Biochemist: A lone phenylalanine sits among the helical residues that form this site on the lactose/cellobiose PTS transporter subunit IIA from Lactobacillaceae. The binder is a nanobody, numbered straight along its chain.

The target sequence is: MDNADLEKQFNLISLAGTAKSLAYDAINKAADGDYDGAKEDLKQSDEILGKTHDIQVGDIQDLVNGDDSKKINLIDVHAQDHLMSAIEVRNLSEIIINMYQKLRSENKHE

The starting nanobody is: DVQLQESGGGLVQAGGSLRLSCAASGSIDSLQIMGWWRQAPGKEREFVARITNGGSTGLADSVKGRFTISIDSAENTLALQMNRLKPEDTAVYYCFAINERVYWGQGTQVTVSS

Computed backbone of the complex, before any changes:
């Protein structure tokens, strides 16, 4: 329980939460017809999620190199729950955005 | 490196208002996102609000309509205006900023008495 481990957990959770917030915003923008803004929010969400991936890849490489302290750090199950939730929301938001676009184009006859 | 310093916390009655500030200094030109997280006693930290460098804002459902996030570019200061405060808003509020790294402030205590 040192400060570097706590900072890393905070970083992962905050990146996950930020990515999720952007994905929710993308849905709201799509609902308002702002598909360009929605796609921009989704792109930023992906960039933020990419930062979490870089952190996690470093941990796996340390474990492979025989640093047993990283086995314990990989038990950051709580941070993984936040990340998994953010990834699912991001993926669902893309589907929902596409649905709004499709529904809008189908209603052109009215 | 980026340094973040929060201020504006304190004790306030339910229904009252507070304005938190977060002064950013150092290599701040590359910051993409700034925002606030909070941690109540015995609870996990939770997202409150963020603002992108393009000005897009996002707030947690629990604070929508009550809190407003903004940036004063002349002062390089992030602000969180908190209105209609409730006891459940009691927490340590942390400023955060993101570029290639994630940066955190030290936190400021907000206490809302009933």
């Amino acid at each position: 329980m040192d400060n570097a481990d706590l900072e890393k957990q905070f970083n992962l959770i905050s990146l996950a939460g930020t990515a999720k917030s952007l994905a929710y915003d993308a849905i709201n923008k799509a609902a308002d017809g702002d598909y360009d803004g929605a796609k921009e929010d989704l792109k930023q969400s992906d960039e933020i999620l990419g930062k979490t991936h870089d952190i996690q890849v470093g941990d796996i490489q340390d474990l492979v190199n025989g640093d047993d302290s990283k086995k314990i750090n990989l038990i950051d199950v709580h941070a993984q729950d936040h990340l998994m939730s953010a990834i699912e929301v991001r993926n669902l938001s893309e589907i929902i955005i596409n649905m709004y676009q499709k529904l809008r184009s189908e209603n052109k006859h009215e | 490196d980026v340094q973040l310093q929060e201020s504006g916390g304190g004790l306030v009655q339910a229904g009252g208002s507070l304005r938190l500030s977060c002064a950013a200094s150092g290599s701040i030109d590359s910051l993409q996102i700034m925002g606030w997280w909070r941690q109540a006693p015995g609870k996990e930290r939770e997202f409150v609000a963020r603002i992108t460098n393009g000005g897009s804002t996002g707030l947690a459902d629990s604070v929508k309509g009550r809190f407003t996030i903004s940036i004063d570019s002349a002062e390089n200061t992030l602000a969180l205006q908190m209105n209609r405060l409730k006891p459940e808003d009691t927490a340590v509020y942390y400023c955060f900023a993101i570029n290639e790294r994630v940066y955190w402030g030290q936190g400021t205590q907000v206490t809302v008495s009933s």

How does it sit on the target?

Structural biologist: All the structures and binding effects here are computed, not measured. That phenylalanine, target F10, meets the nanobody's framework residues R45 and W104. Nearby, the nanobody's W37 lies against target I13, S14 and G17, and its CDR loops reach along the neighbouring helical surface.

Biochemist: What does R50H do in the nanobody's CDR2?

Structural biologist: That mutant is predicted to bind more weakly than the starting design. R50 hydrogen-bonds to target S21, rests against L22 and forms a salt bridge with D25. With histidine, no reliable binding arrangement emerges. Histidine is shorter and mostly uncharged, so it probably cannot replace that bridge.

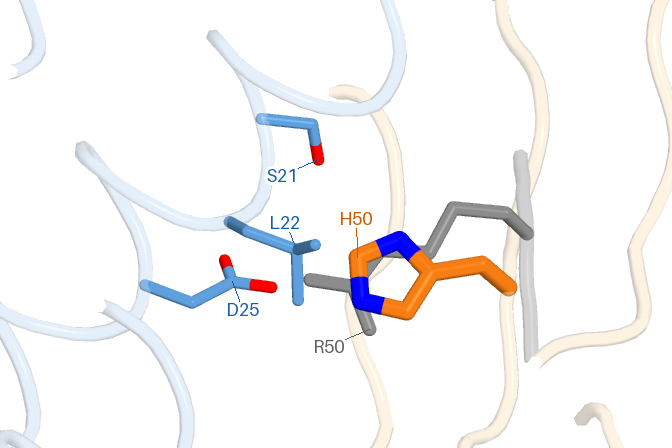
R50H beside target S21, L22 and D25, with the old side chain gray, the new one orange and target residues blue. The close-ups each come from a single predicted structure, whose polar contacts are dashed; the description keeps to bonds found in a majority of the models.

Biochemist: And M34V, in CDR1?

Structural biologist: It is expected to help, and it becomes the best design so far. Neither methionine nor valine keeps a steady contact with the target, but the nanobody's Q32 gains a hydrogen bond to target E47. Valine may change how the loop is supported, though that is an inference.

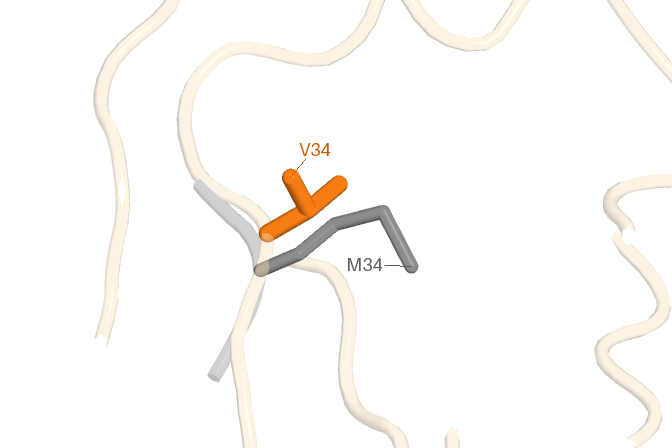
M34V, with no target residue close enough to be drawn.

Biochemist: With V34 carried forward, what about V102T in CDR3?

Structural biologist: Weaker binding is predicted. V102 nestles against target N11 and L15, whereas threonine only grazes them, and the nanobody's W37 loses its contact with target I13. Threonine has nearly the same shape but trades a methyl for a hydroxyl, likely a poorer partner for leucine.

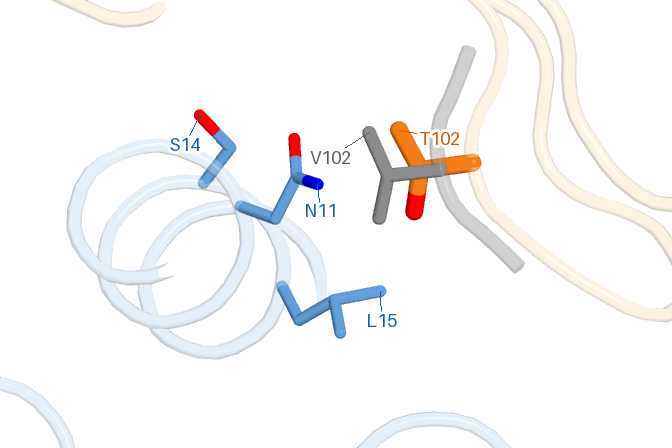
V102T with target N11, S14 and L15.

Biochemist: What happens with R50E?

Structural biologist: That edit is expected to hurt badly. The mutant has no dependable placement on the target. Glutamate would put a negative charge where arginine pairs with target D25, plausibly turning attraction into repulsion.

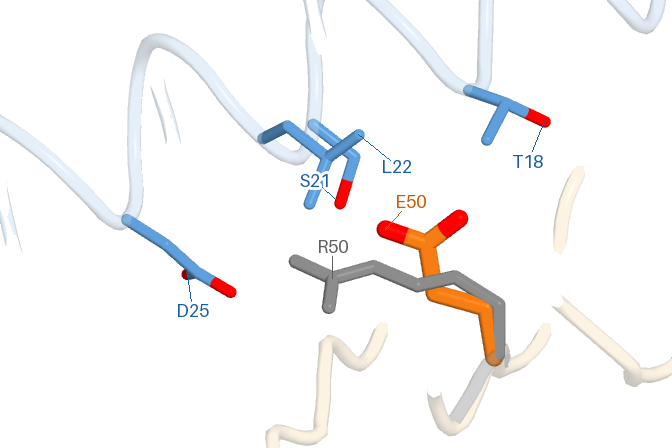
R50E laid onto the earlier design's pose, with target T18, S21, L22 and D25.

Biochemist: And R50K?

Structural biologist: It is predicted to bind more weakly than the best design so far. Lysine keeps the hydrogen bond to target S21, the contact with L22 and the salt bridge with D25, although the nanobody's W37 comes away from target I13. Positive charge alone seems insufficient. Arginine's broad, flat tip may hold the geometry better than lysine's single amine.

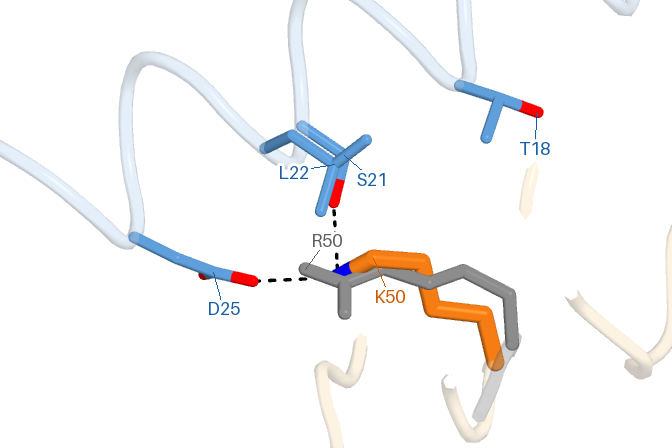
R50K with target T18, S21, L22 and D25.

Biochemist: How does G58N fare, further along CDR2?

Structural biologist: Much weaker binding is predicted. G58 only brushes target S21 and D25, yet with asparagine the nanobody finds no convincing position. Glycine may leave room beside the residues that R50 engages, or allow a backbone shape the loop needs. A residue can matter while making little contact.

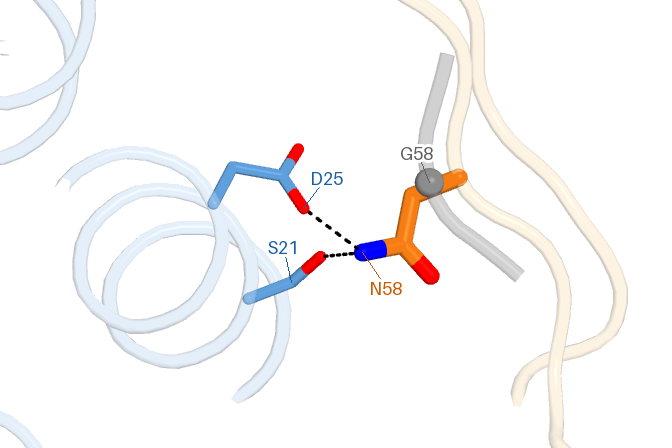
G58N with target S21 and D25.

Biochemist: What about I33Y in CDR1?

Structural biologist: It is expected to hurt. I33 fits against target T18 and I48. With tyrosine the nanobody docks differently, and the ring lies against target L49, H53 and I87, with a hydrogen bond to the L49 backbone. The ring is probably too bulky for the original spot, and its new contacts do not appear to compensate.

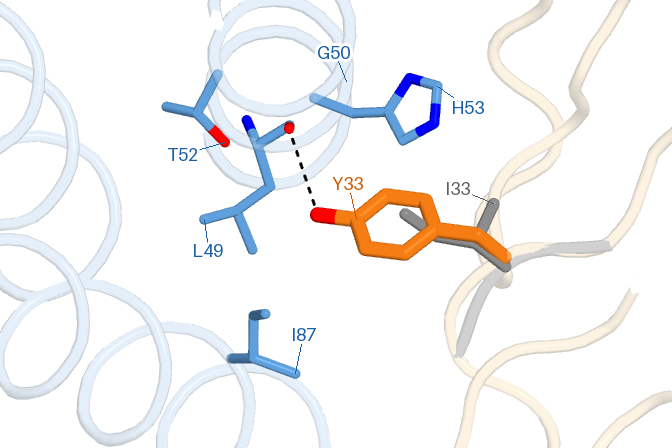
I33Y with the old binder laid onto the new pose, showing target L49, G50, T52, H53 and I87.

Biochemist: And I33R?

Structural biologist: That mutant is predicted to bind far more weakly, and its placement is uncertain. A long, charged side chain likely suits the small patch formed by target T18 and I48 much less than a compact hydrocarbon does.

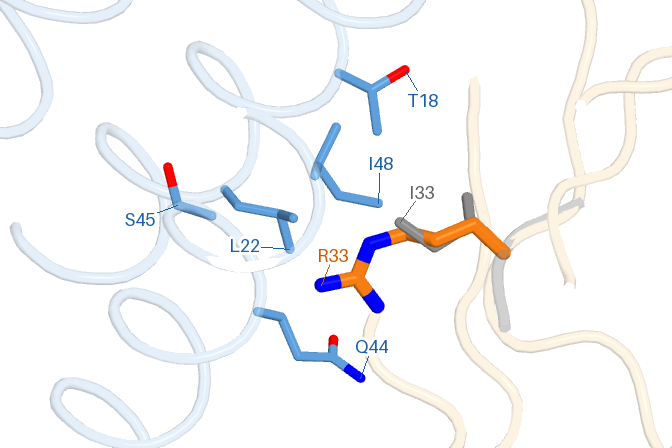
I33R laid onto the earlier design's pose, with target T18, L22, Q44, S45 and I48.

Biochemist: What does I98V do in CDR3?

Structural biologist: The prediction is weaker binding. I98 touches target L15, T18, I48 and K51. Valine, one carbon smaller, keeps the others but no longer reaches T18, which suggests that isoleucine fills this space more completely.

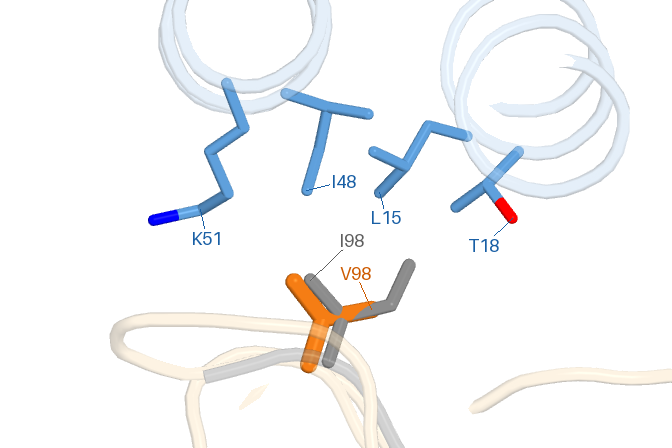
I98V with target L15, T18, I48 and K51.

Biochemist: And Q32H, back in CDR1?

Structural biologist: This edit is expected to hurt. In the best design so far, Q32 hydrogen-bonds to target E47 and K51, while histidine holds no lasting contact. Glutamine's flexible amide can donate to an acid and accept from a lysine at once. A rigid ring probably cannot line up with both.

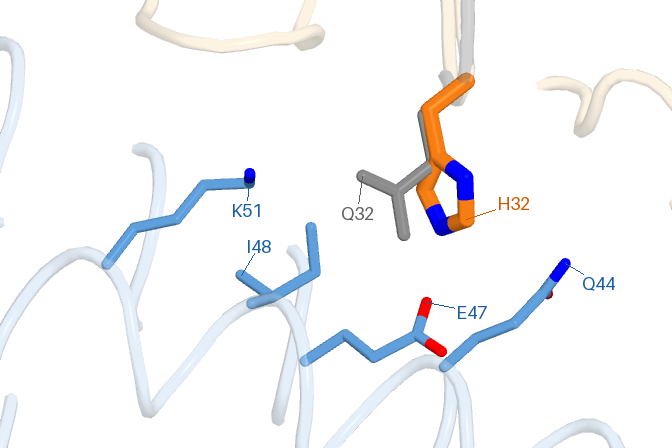
Q32H with target Q44, E47, I48 and K51.

Biochemist: How does I33V turn out?

Structural biologist: It is predicted to bind more tightly, so V33 joins V34 in the best design so far. Valine stays against target T18 but gives up I48, and over in CDR2 the nanobody's S56 gains a hydrogen bond to target D41. The smaller side chain may let the nanobody settle more favorably. That would fit the results for tyrosine and arginine, both larger than isoleucine.

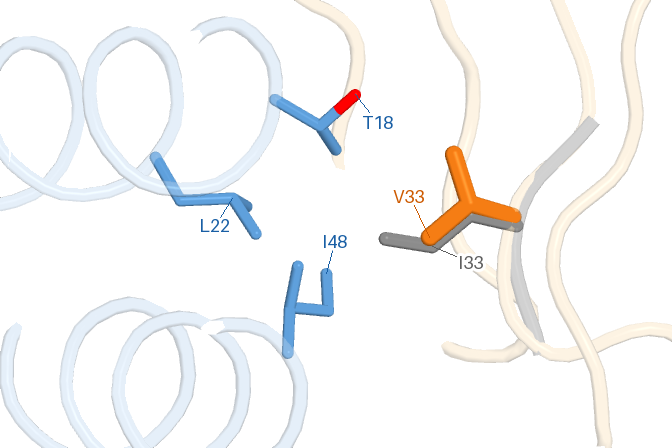
I33V with target T18, L22 and I48.

Biochemist: What about S56R in CDR2?

Structural biologist: It is expected to hurt. Serine's hydroxyl hydrogen-bonds to both K29 and D41 of the target. Arginine makes a salt bridge with D41 but brings its positive charge close to K29, and the nanobody's N53 loses a hydrogen bond to target Q44. Repulsion and added bulk probably outweigh the new bridge.

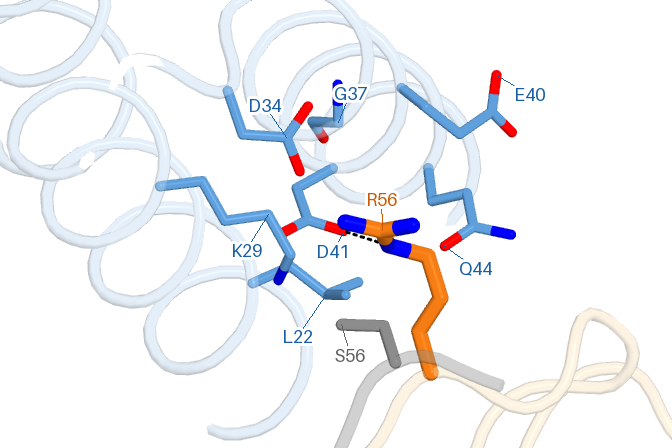
S56R with target L22, K29, D34, G37, E40, D41 and Q44.

Biochemist: And S56Y?

Structural biologist: The predicted binding is much weaker. Tyrosine leans against target K29, but the hydrogen bonds to K29 and D41 are gone. It still offers a hydroxyl, though presumably too far from the backbone to stand in for serine's.

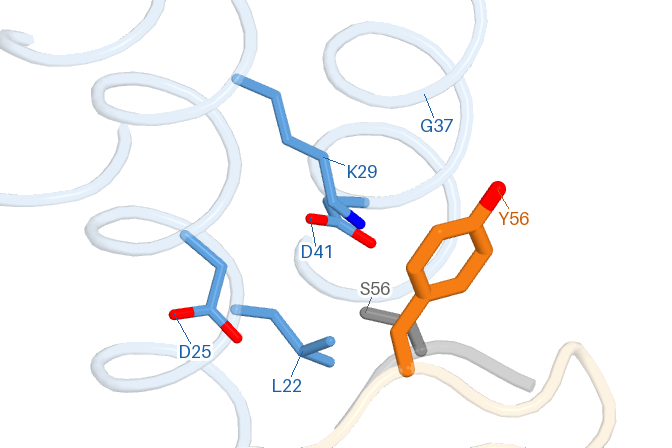
S56Y with target L22, D25, K29, G37 and D41.

Biochemist: What does F96H do at the base of CDR3?

Structural biologist: It is expected to help, and H96 is carried forward with V33 and V34. Phenylalanine makes only glancing contact with target T18. Histidine sits against target S14 and hydrogen-bonds to it. The likely benefit is that it remains a flat ring while giving that serine a polar partner.

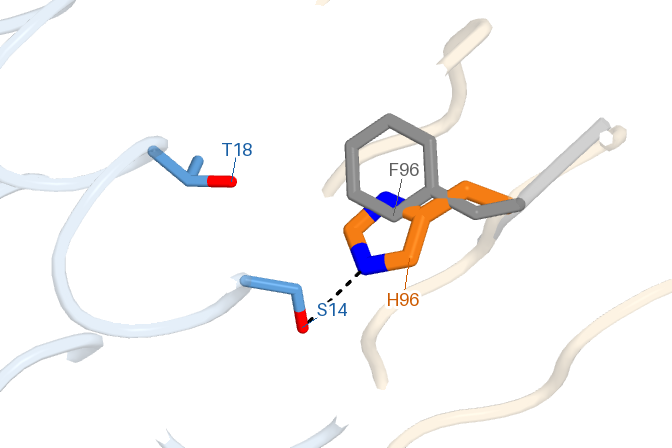
F96H with target S14 and T18.

Biochemist: And S56I?

Structural biologist: That mutant is predicted to bind far more weakly than the best design so far. Isoleucine cannot make serine's hydrogen bonds to target K29 and D41, and it only skims D25 and K29. The nanobody's Q32 and N53 also lose their hydrogen bonds to target Q44. Taken with arginine and tyrosine, this suggests a position that needs to be both small and polar.

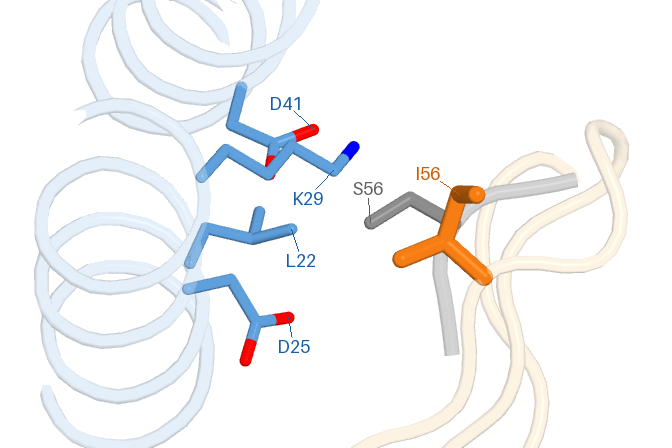
S56I with target L22, D25, K29 and D41.

Biochemist: How does V102I fare?

Structural biologist: Predicted binding is essentially unchanged, and valine stays. Isoleucine lies against target N11 and L15 just as valine does. Given the threonine result, hydrophobic character seems to matter more here than one extra carbon.

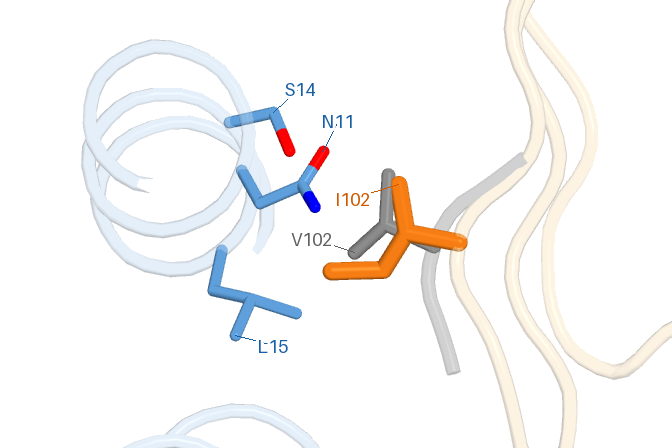
V102I with target N11, S14 and L15.

Biochemist: What about I98Y?

Structural biologist: It is expected to hurt. Tyrosine keeps the contacts with target L15, I48 and K51 but loses T18. The nanobody's Q32 also loses its hydrogen bonds to target Q44 and K51, and the backbone hydrogen bond to K51 passes from the nanobody's N99 to its E100. The ring seems to disturb its neighbours. Both valine and tyrosine miss T18, so isoleucine's shape may matter as much as its size.

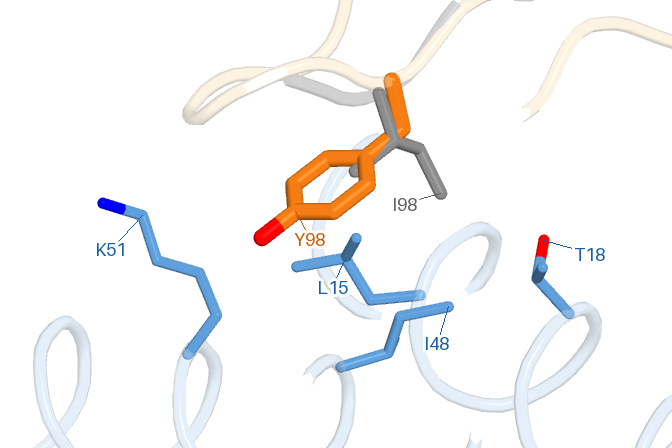
I98Y with target L15, T18, I48 and K51.

Biochemist: And V33F?

Structural biologist: Far weaker binding is predicted. Valine's contact with target T18 disappears as the nanobody shifts to another arrangement, with phenylalanine against target L49, H53 and I87. Tyrosine ends up beside the same residues, so bulk, more than a hydroxyl, is the likely problem.

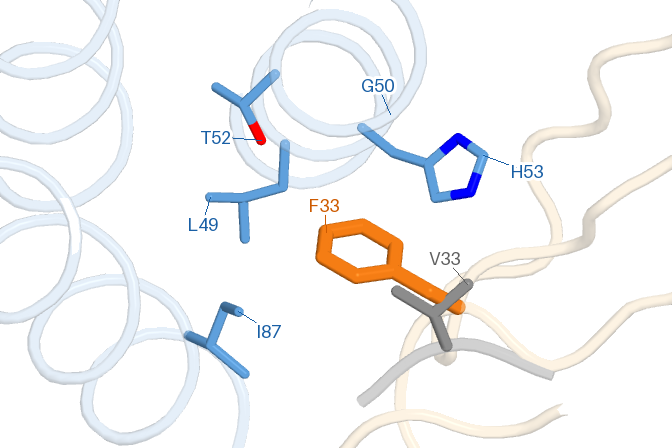
V33F with the old binder laid onto the new pose, showing target L49, G50, T52, H53 and I87.

Biochemist: Which design comes out best overall?

Structural biologist: The one carrying I33V, M34V and F96H. It is predicted to bind far more tightly than the starting nanobody, and its interface is modelled with confidence.

Its sequence is: DVQLQESGGGLVQAGGSLRLSCAASGSIDSLQVVGWWRQAPGKEREFVARITNGGSTGLADSVKGRFTISIDSAENTLALQMNRLKPEDTAVYYCHAINERVYWGQGTQVTVSS

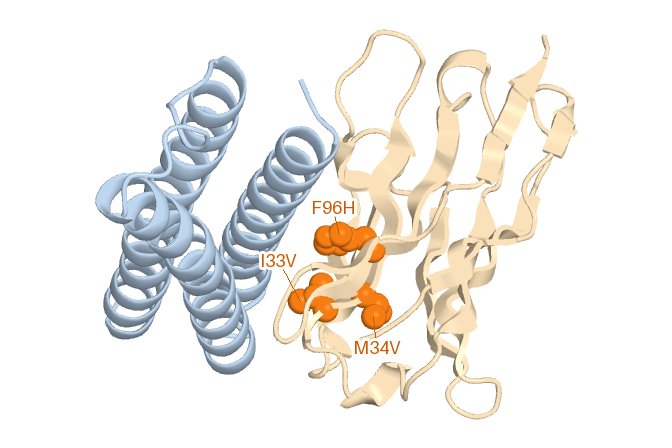
The whole final complex, with the target pale blue, the nanobody pale orange and the side chains that differ from the start as orange spheres.

Biochemist: So what does this target want from a binder?

Structural biologist: The predictions favor close-fitting hydrophobic side chains around target L15, T18 and I48. On the nanobody, that means valine at 33, isoleucine at 98, and valine or isoleucine at 102. Valine is also favored over methionine at 34, apparently for an indirect reason.

Around them, the predictions favor polar groups of the right reach. The nanobody's R50 pairs with target D25 and S21, its S56 links target K29 and D41, its Q32 engages target Q44, E47 and K51, and its H96 partners target S14. The framework completes the interface, with W37, R45, F47 and W104 along the helix from target F10 to S21, and E44 bonding to target H78 and H82. No edit probes those framework positions, so their preferences remain open.

On the nanobody, the predictions argue against rings or long charged side chains at 33, a smaller or aromatic residue at 98, histidine at 32 and a polar residue at 102. They also favor keeping glycine at 58 and avoiding bulk at 56. At 50, even lysine falls short of arginine, and an acid facing target D25 is expected to hurt most.